Biochemist: A lysine juts from a helix of our target, SsrA-binding protein from Candidatus Roizmanbacteria, toward a designed nanobody.

The target sequence is: MKVINRVYNREYEELEKYEAGIALTGGEVKEVKKGGIKLEGSYVKLMESGPHLVNAEIPAYKYAKNENYDPKRSRKLLLHKDELEHIRSKIASTPSLTVIPIACYNKGNLIKLEIALSRGRKDIEKRKREKAKEIKRSQQREAKEYMKN

The starting nanobody is: QVQLVESGGGSVQAGGSLRLSCAASGSTSGIQIVGWFRQAPGKEREGVAALKLLVDTPYYADSVKGRFTVSLDNAKNTVYLQMNSLKPEDTALYYCAALDRTSYNPLDPEDYDYWGQGTQVTVSA

Predicted structure:
Amino acid sequence: MKVINRVYNREYEELEKYEAGIALTGGEVKEVKKGGIKLEGSYVKLMESGPHLVNAEIPAYKYAKNENYDPKRSRKLLLHKDELEHIRSKIASTPSLTVIPIACYNKGNLIKLEIALSRGRKDIEKRKREKAKEIKRSQQREAKEYMKN
Amino acid sequence: QVQLVESGGGSVQAGGSLRLSCAASGSTSGIQIVGWFRQAPGKEREGVAALKLLVDTPYYADSVKGRFTVSLDNAKNTVYLQMNSLKPEDTALYYCAALDRTSYNPLDPEDYDYWGQGTQVTVSA
């Protein structure tokens, strides 16, 4: 089984990838093994208690007790401490970065989540527009200086 | 899909304090940044403070740094703006805004998609 985040390549540029474990209930594991996870719109929040996948949807497993089940509950991720510290440092120094799930898959009997330190493409497009304005203003200043002589 | 409601505005004398609240409802689990903005009459809307929810990192405009504090109550889906040592130039309509993606300048109003209706803050000399 492998489920991809279908909007990732359109919305984000990848900088670095990591593999994380994900804490799931028994019913959630059964649903995810069938491909029952929606990653679009989800991201990783770096809480004091550790990294969590937020806004991902796993439907209720039909053979489990489903009282008060929230398909979009936050789920703890398991990540190496040195990787988590590296990610926290990068995020703290650069406001444009976020952590986005790319794919969810089996690795033996475990469910793994591939996550990426990412930059939004809307931010990249905005920077390109602002840089083009700077170049145009610089060219106009050079032309104006030329004409004064 | 995301609804934001500001509260806590009012009138105070210079040197006073106010605490604004922004209650979020709807599909809020995808929000990555919440920002506070203000617009005085005849002026453009400007960023005041923001909170990047990825690691709860605050950002402040230079004009409010040290006087204002942004914070989050996860249990209530509410973001606060504590405004201390208020000045007459802080008089404005204050807006809460939210974004479900990243921004390299969290104080840029052009990046935000969801907006509240605003709450008035008036600081008398």
């Amino acid at each position: 089984m492998k489920v991809i985040n279908r909007v990732y390549n359109r919305e984000y540029e990848e900088l670095e990838k990591y593999e994380a474990g994900i804490a799931l209930t028994g019913g959630e594991v059964k649903e995810v093994k069938k491909g029952g996870i929606k990653l679009e719109g989800s991201y990783v929040k770096l809480m004091e208690s550790g990294p969590h996948l937020v806004n991902a949807e796993i439907p209720a497993y039909k053979y489990a007790k489903n009282e008060n089940y929230d398909p979009k509950r936050s789920r703890k991720l398991l990540l190496h401490k040195d990787e988590l510290e590296h990610i926290r440092s990068k995020i703290a120094s650069t406001p444009s970065l976020t952590v986005i799930p790319i794919a969810c898959y089996n690795k033996g009997n475990l469910i793994k989540l591939e996550i990426a330190l990412s930059r939004g493409r809307k931010d990249i497009e905005k920077r390109k527009r602002e840089k083009a304005k700077e170049i145009k203003r610089s060219q106009q200043r050079e032309a104006k200086e030329y004409m004064k002589n | 899909q995301v609804q934001l409601v500001e509260s806590g505005g009012g009138s105070v004398q210079a040197g006073g304090s106010l605490r604004l609240s922004c209650a979020a409802s709807g599909s809020t689990s995808g929000i990555q940044i919440v920002g506070w903005f203000r617009q005085a009459p005849g002026k453009e809307r400007e960023g005041v403070a923001a909170l990047k929810l990825l690691v709860d990192t605050p950002y402040y405009a230079d004009s409010v740094k040290g006087r204002f504090t942004v914070s989050l109550d996860n249990a209530k889906n509410t973001v606060y703006l504590q405004m201390n040592s208020l000045k007459p130039e802080d008089t404005a309509l204050y807006y809460c805004a939210a974004l479900d993606r990243t921004s390299y300048n969290p104080l840029d109003p052009e990046d935000y998609d969801y907006w509240g209706q605003g709450t008035q803050v008036t600081v008398s000399a």

How do the two meet?

Structural biologist: Every structure and outcome here is a computed prediction, not a laboratory measurement. Numbering runs sequentially along each chain, with no antibody scheme. Your lysine is target Lys126, which faces the binder's CDR3 loop along with Asp123 and Glu130. CDR2 lies against target Leu46, Ile91 and Pro95, while CDR1 reaches target Tyr43 and Asn55.

Biochemist: The first trial pairs S29M with D111L. Is the variant a weaker or stronger partner for the target?

Structural biologist: Much weaker, the prediction says. Binder Ser29 in CDR1 starts out hydrogen-bonded to target Asn55, and Asp111 in CDR3 forms a salt bridge with target Lys126. The variant has no reliable docked position. Neither hydrophobic replacement can supply those polar interactions, but this trial cannot apportion the blame.

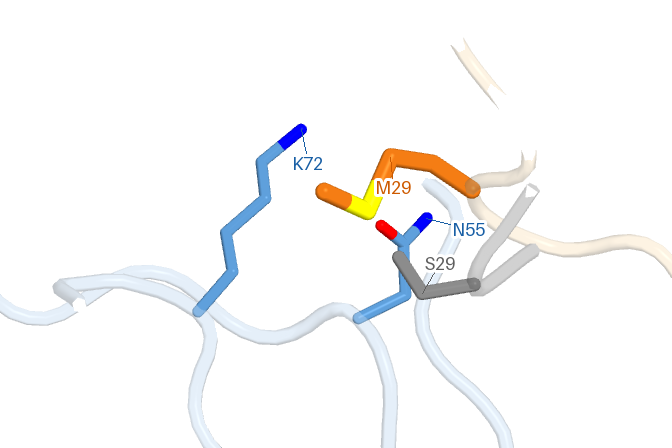
S29M is overlaid on the earlier pose, with the old side chain gray, the new one orange, and target Asn55 and Lys72 blue. Each close-up shows one of several predicted models, with close polar atoms joined by dashes; the text goes by what most predictions agree on, which may be fewer bonds.

Biochemist: True or false: Y104R would outperform the current lead in binding the target.

Structural biologist: False, it is predicted to underperform badly. Tyr104 in CDR3 rests against target Asp123, Lys126 and Arg127 and hydrogen-bonds to Glu130. With arginine, no convincing complex emerges. A positive charge beside the target's lysine and arginine may be repelled, despite the acidic residues nearby.

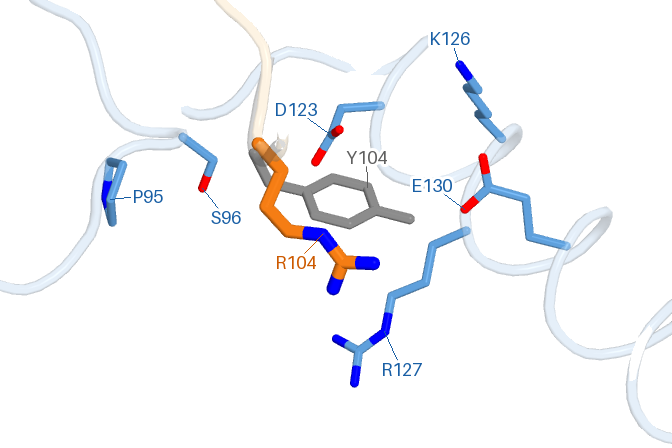
Y104R is shown with target Asp123, Lys126, Arg127 and Glu130.

Biochemist: Classify the effect of D108N with D111G on affinity: enhancing, neutral or detrimental?

Structural biologist: Strongly detrimental, as modelled. Both CDR3 aspartates form salt bridges with target Lys126, and without them the binder cannot be placed with confidence. Losing that charge pairing probably outweighs any relief from their closeness to target Glu130 and Asp123. Glycine may also loosen the loop.

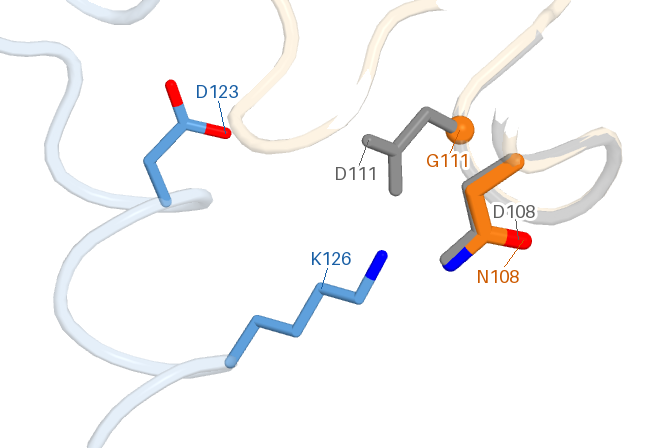
D108N and D111G are overlaid on the earlier pose beside target Asp123 and Lys126.

Biochemist: Say we put G30A and Y59F into the binder. Gain, loss or no real change in binding?

Structural biologist: A predicted loss. Position 30 in CDR1 only grazes target Gly41, Tyr43 and Asn55, as either glycine or alanine. Tyr59 in CDR2 leans on target Pro95, whereas phenylalanine hardly reaches it. The cost could come from that looser packing, from reduced backbone freedom at position 30, or from both.

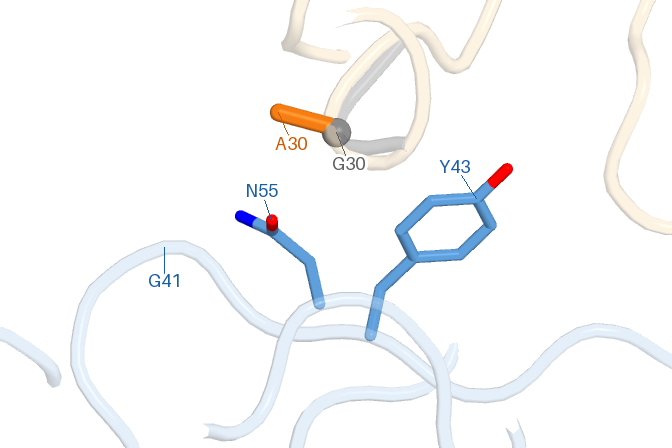
G30A is shown with target Gly41, Tyr43 and Asn55.

Biochemist: Does D100M make a weaker or stronger partner?

Structural biologist: Stronger, it appears from the prediction, and this becomes the current lead. Neither aspartate nor methionine at this CDR3 position keeps a stable contact with the target, so the contacts don't explain the gain. An effect on the loop's own shape or charge is possible.

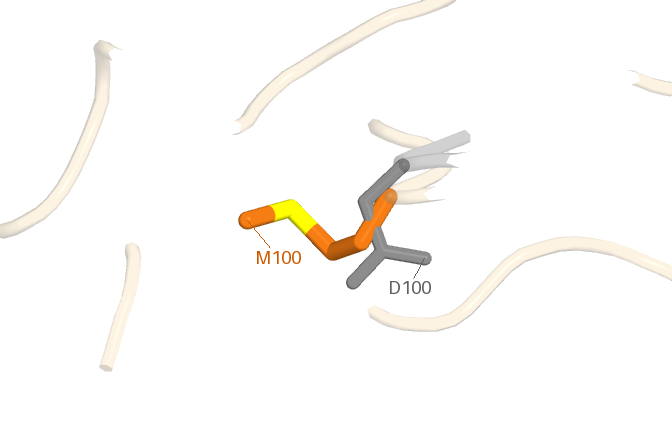
D100M is shown with no target residue close enough to draw.

Biochemist: True or false: adding V55K would beat the current lead.

Structural biologist: False, it is expected to bind far less well. Val55 in CDR2 sits against target Leu46, and the lysine variant finds no dependable binding arrangement. The likely trouble is a long, charged side chain on a hydrophobic patch, where it would shed water without compensation.

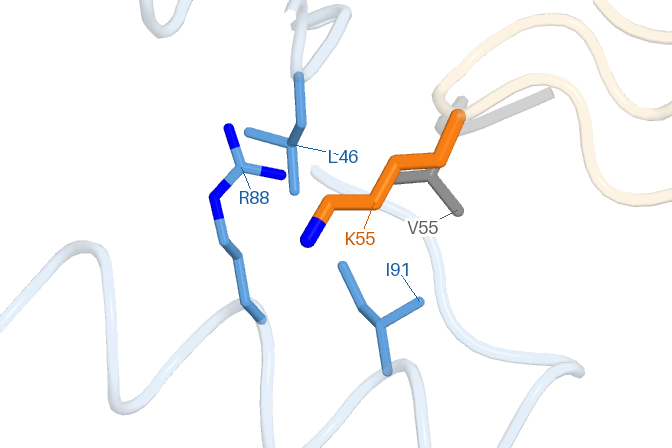
V55K is overlaid on the earlier pose near target Leu46, Arg88 and Ile91.

Biochemist: How would you classify D108N alone: enhancing, neutral or detrimental?

Structural biologist: Detrimental to predicted affinity, by a wide margin. Binder Asp108 pairs with target Lys126, while asparagine holds no lasting target contact. Because the two side chains are nearly the same size, this points to the negative charge as the useful feature.

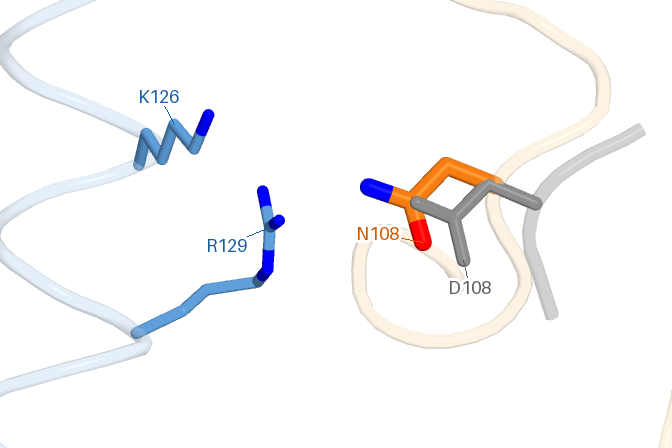
D108N is shown with target Lys126 and Arg129.

Biochemist: Suppose L54I and R101S go in together. Gain, loss or no real change?

Structural biologist: A computed gain, and both join D100M in the current lead. In CDR2, Ile54 keeps leucine's backbone hydrogen bond with target Leu46 and its packing against Leu46 and Ile91, and it also reaches Thr98 and Val99. In CDR3, Arg101 has a salt bridge to target Asp123 but lies against the like-charged Lys122. Serine gives up both and merely brushes target Tyr12 and Gly120.

Elsewhere, binder Gln32 gains a hydrogen bond to target Tyr12, and binder Val55 and Tyr59 settle onto target Ile91 and Pro95, respectively. Fuller packing and less repulsion are both plausible causes, and neither mutation can be credited alone.

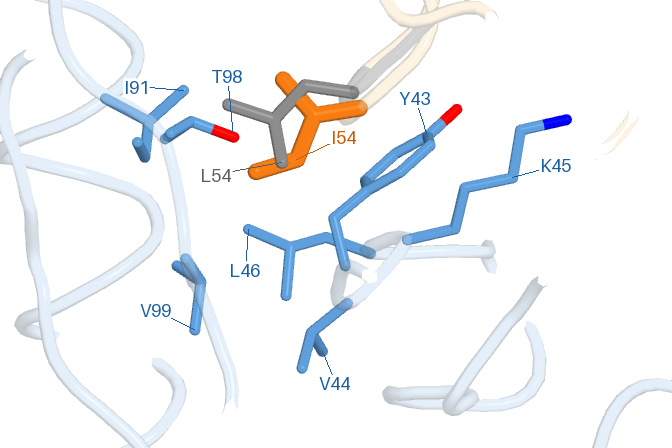
L54I is shown with target Leu46, Ile91, Thr98 and Val99 among its neighbours.

Biochemist: Is the K52Y variant a weaker or stronger partner?

Structural biologist: Stronger, as predicted, so the current lead takes it on. Lys52 in CDR2 hydrogen-bonds to the backbone of target Pro95 and Leu97, whereas tyrosine lies against Pro95 and Ser96. Binder Thr57 replaces Tyr59 against that proline, and binder Thr102 loses a hydrogen bond to the backbone of target Gly120. Aromatic rings often sit well on proline, which may more than repay the lost bonds.

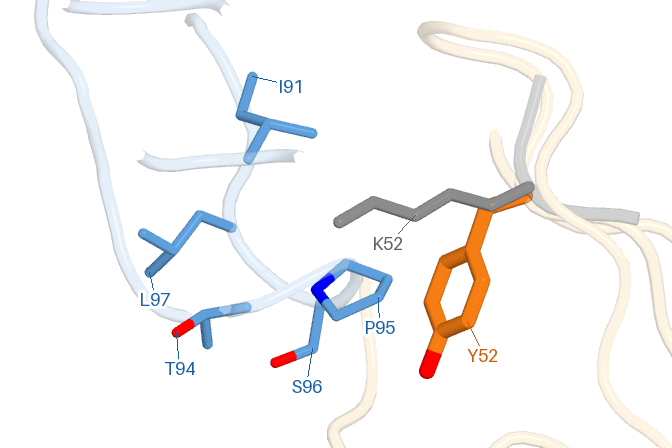
K52Y is shown with target Ile91, Thr94, Pro95, Ser96 and Leu97.

Biochemist: True or false: S29W would outperform the current lead.

Structural biologist: False, its modelled binding is weaker. Binder Ser29 both touches and hydrogen-bonds to target Asn55. Tryptophan spreads over target Val54 and Asn55 but loses the bond. Binder Leu53 gains a backbone hydrogen bond and Asp56 a salt bridge, both to target Lys45, yet the design still falls behind. A small polar side chain seems to suit this spot better.

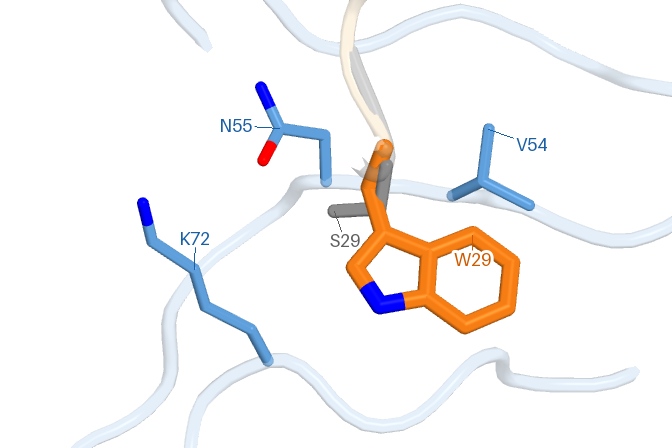
S29W is shown with target Val54, Asn55 and Lys72.

Biochemist: Classify S29Y with T102L: enhancing, neutral or detrimental?

Structural biologist: Severely detrimental in the prediction. Binder Ser29 has its bond to target Asn55, while Thr102 in CDR3 hydrogen-bonds to the backbone of target Ser96 and nestles against Ser96 and Thr98. The variant yields no trustworthy pose. Both mutations enlarge a small hydrogen-bonding residue, so either could disturb the fit.

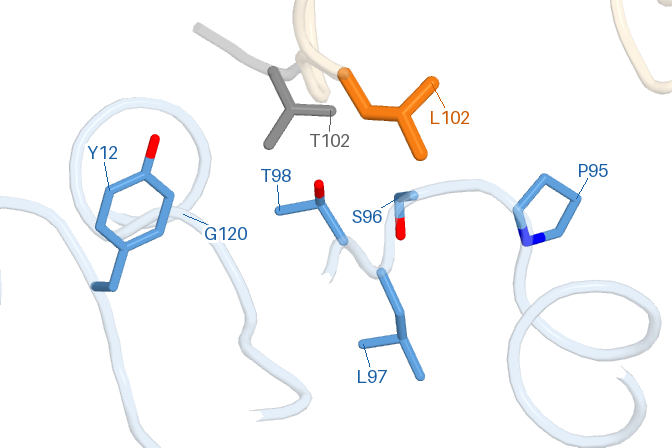
T102L is shown with target Tyr12, Ser96, Thr98 and Gly120 among its neighbours.

Biochemist: Say we engineer in L53T. Gain, loss or no real change?

Structural biologist: A loss of predicted binding. Leu53 in CDR2 only skims target Tyr43 and Lys45, and threonine adds a hydrogen bond to Tyr43. The contacts don't account for the decline, though leucine might help support its own loop.

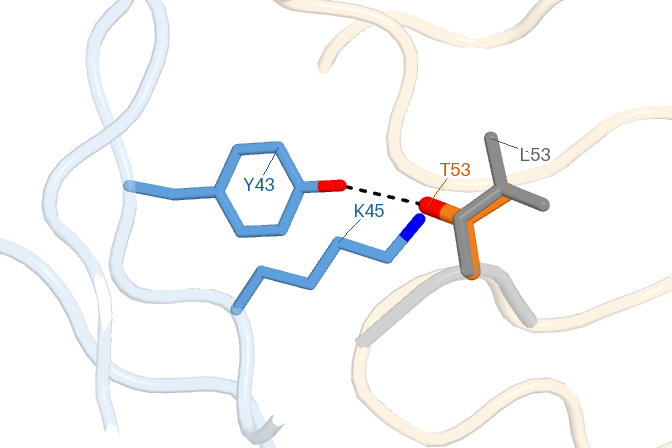
L53T is shown with target Tyr43 and Lys45.

Biochemist: Is the binder a weaker or stronger partner with D111N?

Structural biologist: Far weaker, by prediction. Binder Asp111 forms a salt bridge with target Lys126, and its neutral counterpart leaves the complex without a well-defined arrangement. Taken with D108N, this suggests that one aspartate cannot cover for the other.

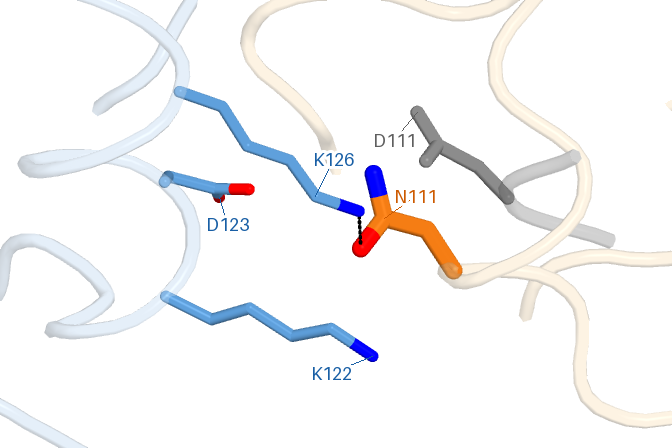
D111N is shown with target Lys122, Asp123 and Lys126.

Biochemist: True or false: G30L would bind better than the current lead.

Structural biologist: False, it is predicted to fall far short. Binder Gly30 has only glancing contact with target Gly41, Tyr43 and Asn55, yet with leucine no credible docking remains. CDR1 may need glycine's flexibility or lack room for a side chain. That fits the earlier trial containing G30A, although Y59F clouds that comparison.

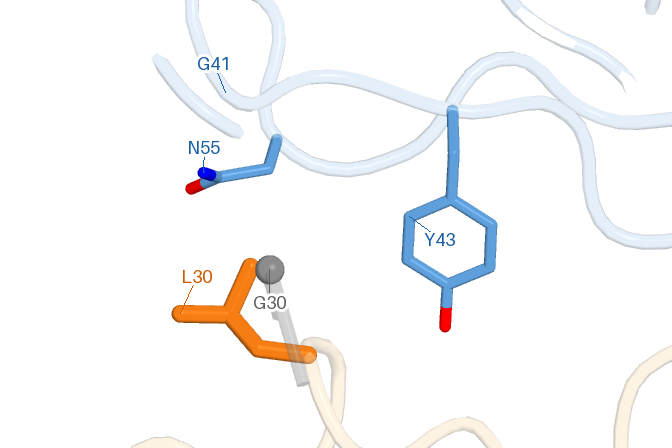
G30L is shown with target Gly41, Tyr43 and Asn55.

Biochemist: And Y104S: enhancing, neutral or detrimental?

Structural biologist: About neutral for computed affinity, so the current lead keeps its tyrosine. Binder Tyr104 lies against target Asp123 and Lys126 and hydrogen-bonds to Glu130. Serine drops those contacts, retains the backbone hydrogen bond to Asp123 and adds another to it through its side chain. The ring thus looks replaceable, and the setback with Y104R more likely reflects what arginine brings.

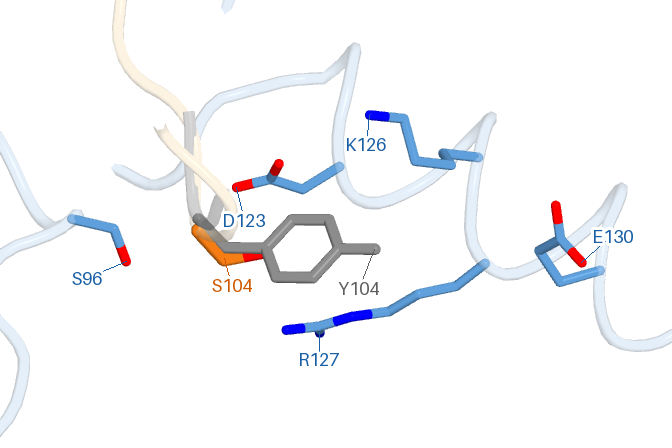
Y104S is shown with target Ser96, Asp123, Lys126, Arg127 and Glu130.

Biochemist: Which design comes out best overall?

Structural biologist: The one carrying K52Y, L54I, D100M and R101S. It is predicted to bind far better than the start, with a confidently modelled interface.

Its sequence is: QVQLVESGGGSVQAGGSLRLSCAASGSTSGIQIVGWFRQAPGKEREGVAALYLIVDTPYYADSVKGRFTVSLDNAKNTVYLQMNSLKPEDTALYYCAALMSTSYNPLDPEDYDYWGQGTQVTVSA

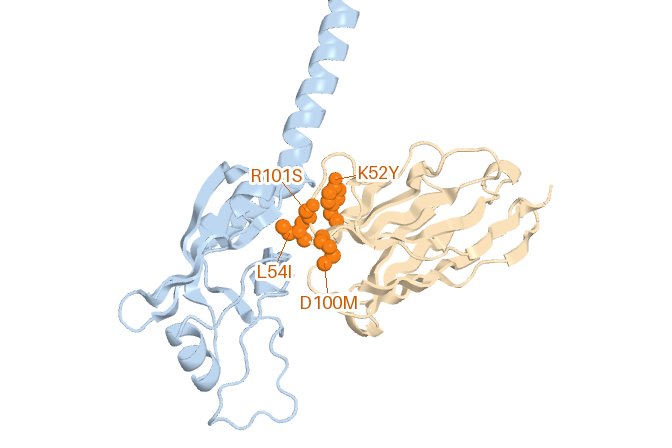
The final complex shows the target in pale blue and the binder in pale orange, with side chains that differ from the start as orange spheres.

Biochemist: So what does this target want from a binder?

Structural biologist: The predictions favor negative charge at both binder positions 108 and 111, facing target Lys126. In CDR2 they favor an aromatic Tyr52 on target Pro95 and Ser96, with hydrophobic Ile54 and Val55 over target Leu46 and Ile91. Around these, the best design keeps polar side chains: binder Ser29 for target Asn55, Gln32 for target Tyr12 and Thr98, and Thr102 for the backbone of target Ser96. Binder position 104 accepts tyrosine or serine.

They also favor binder Gly30, Leu53 and Met100, although these touch the target little or not at all, while Ser101 is supported only alongside Ile54. They argue against neutralizing either aspartate at the target's lysine, placing positive charge at binder position 55 or 104, and adding bulk at 29 or 30.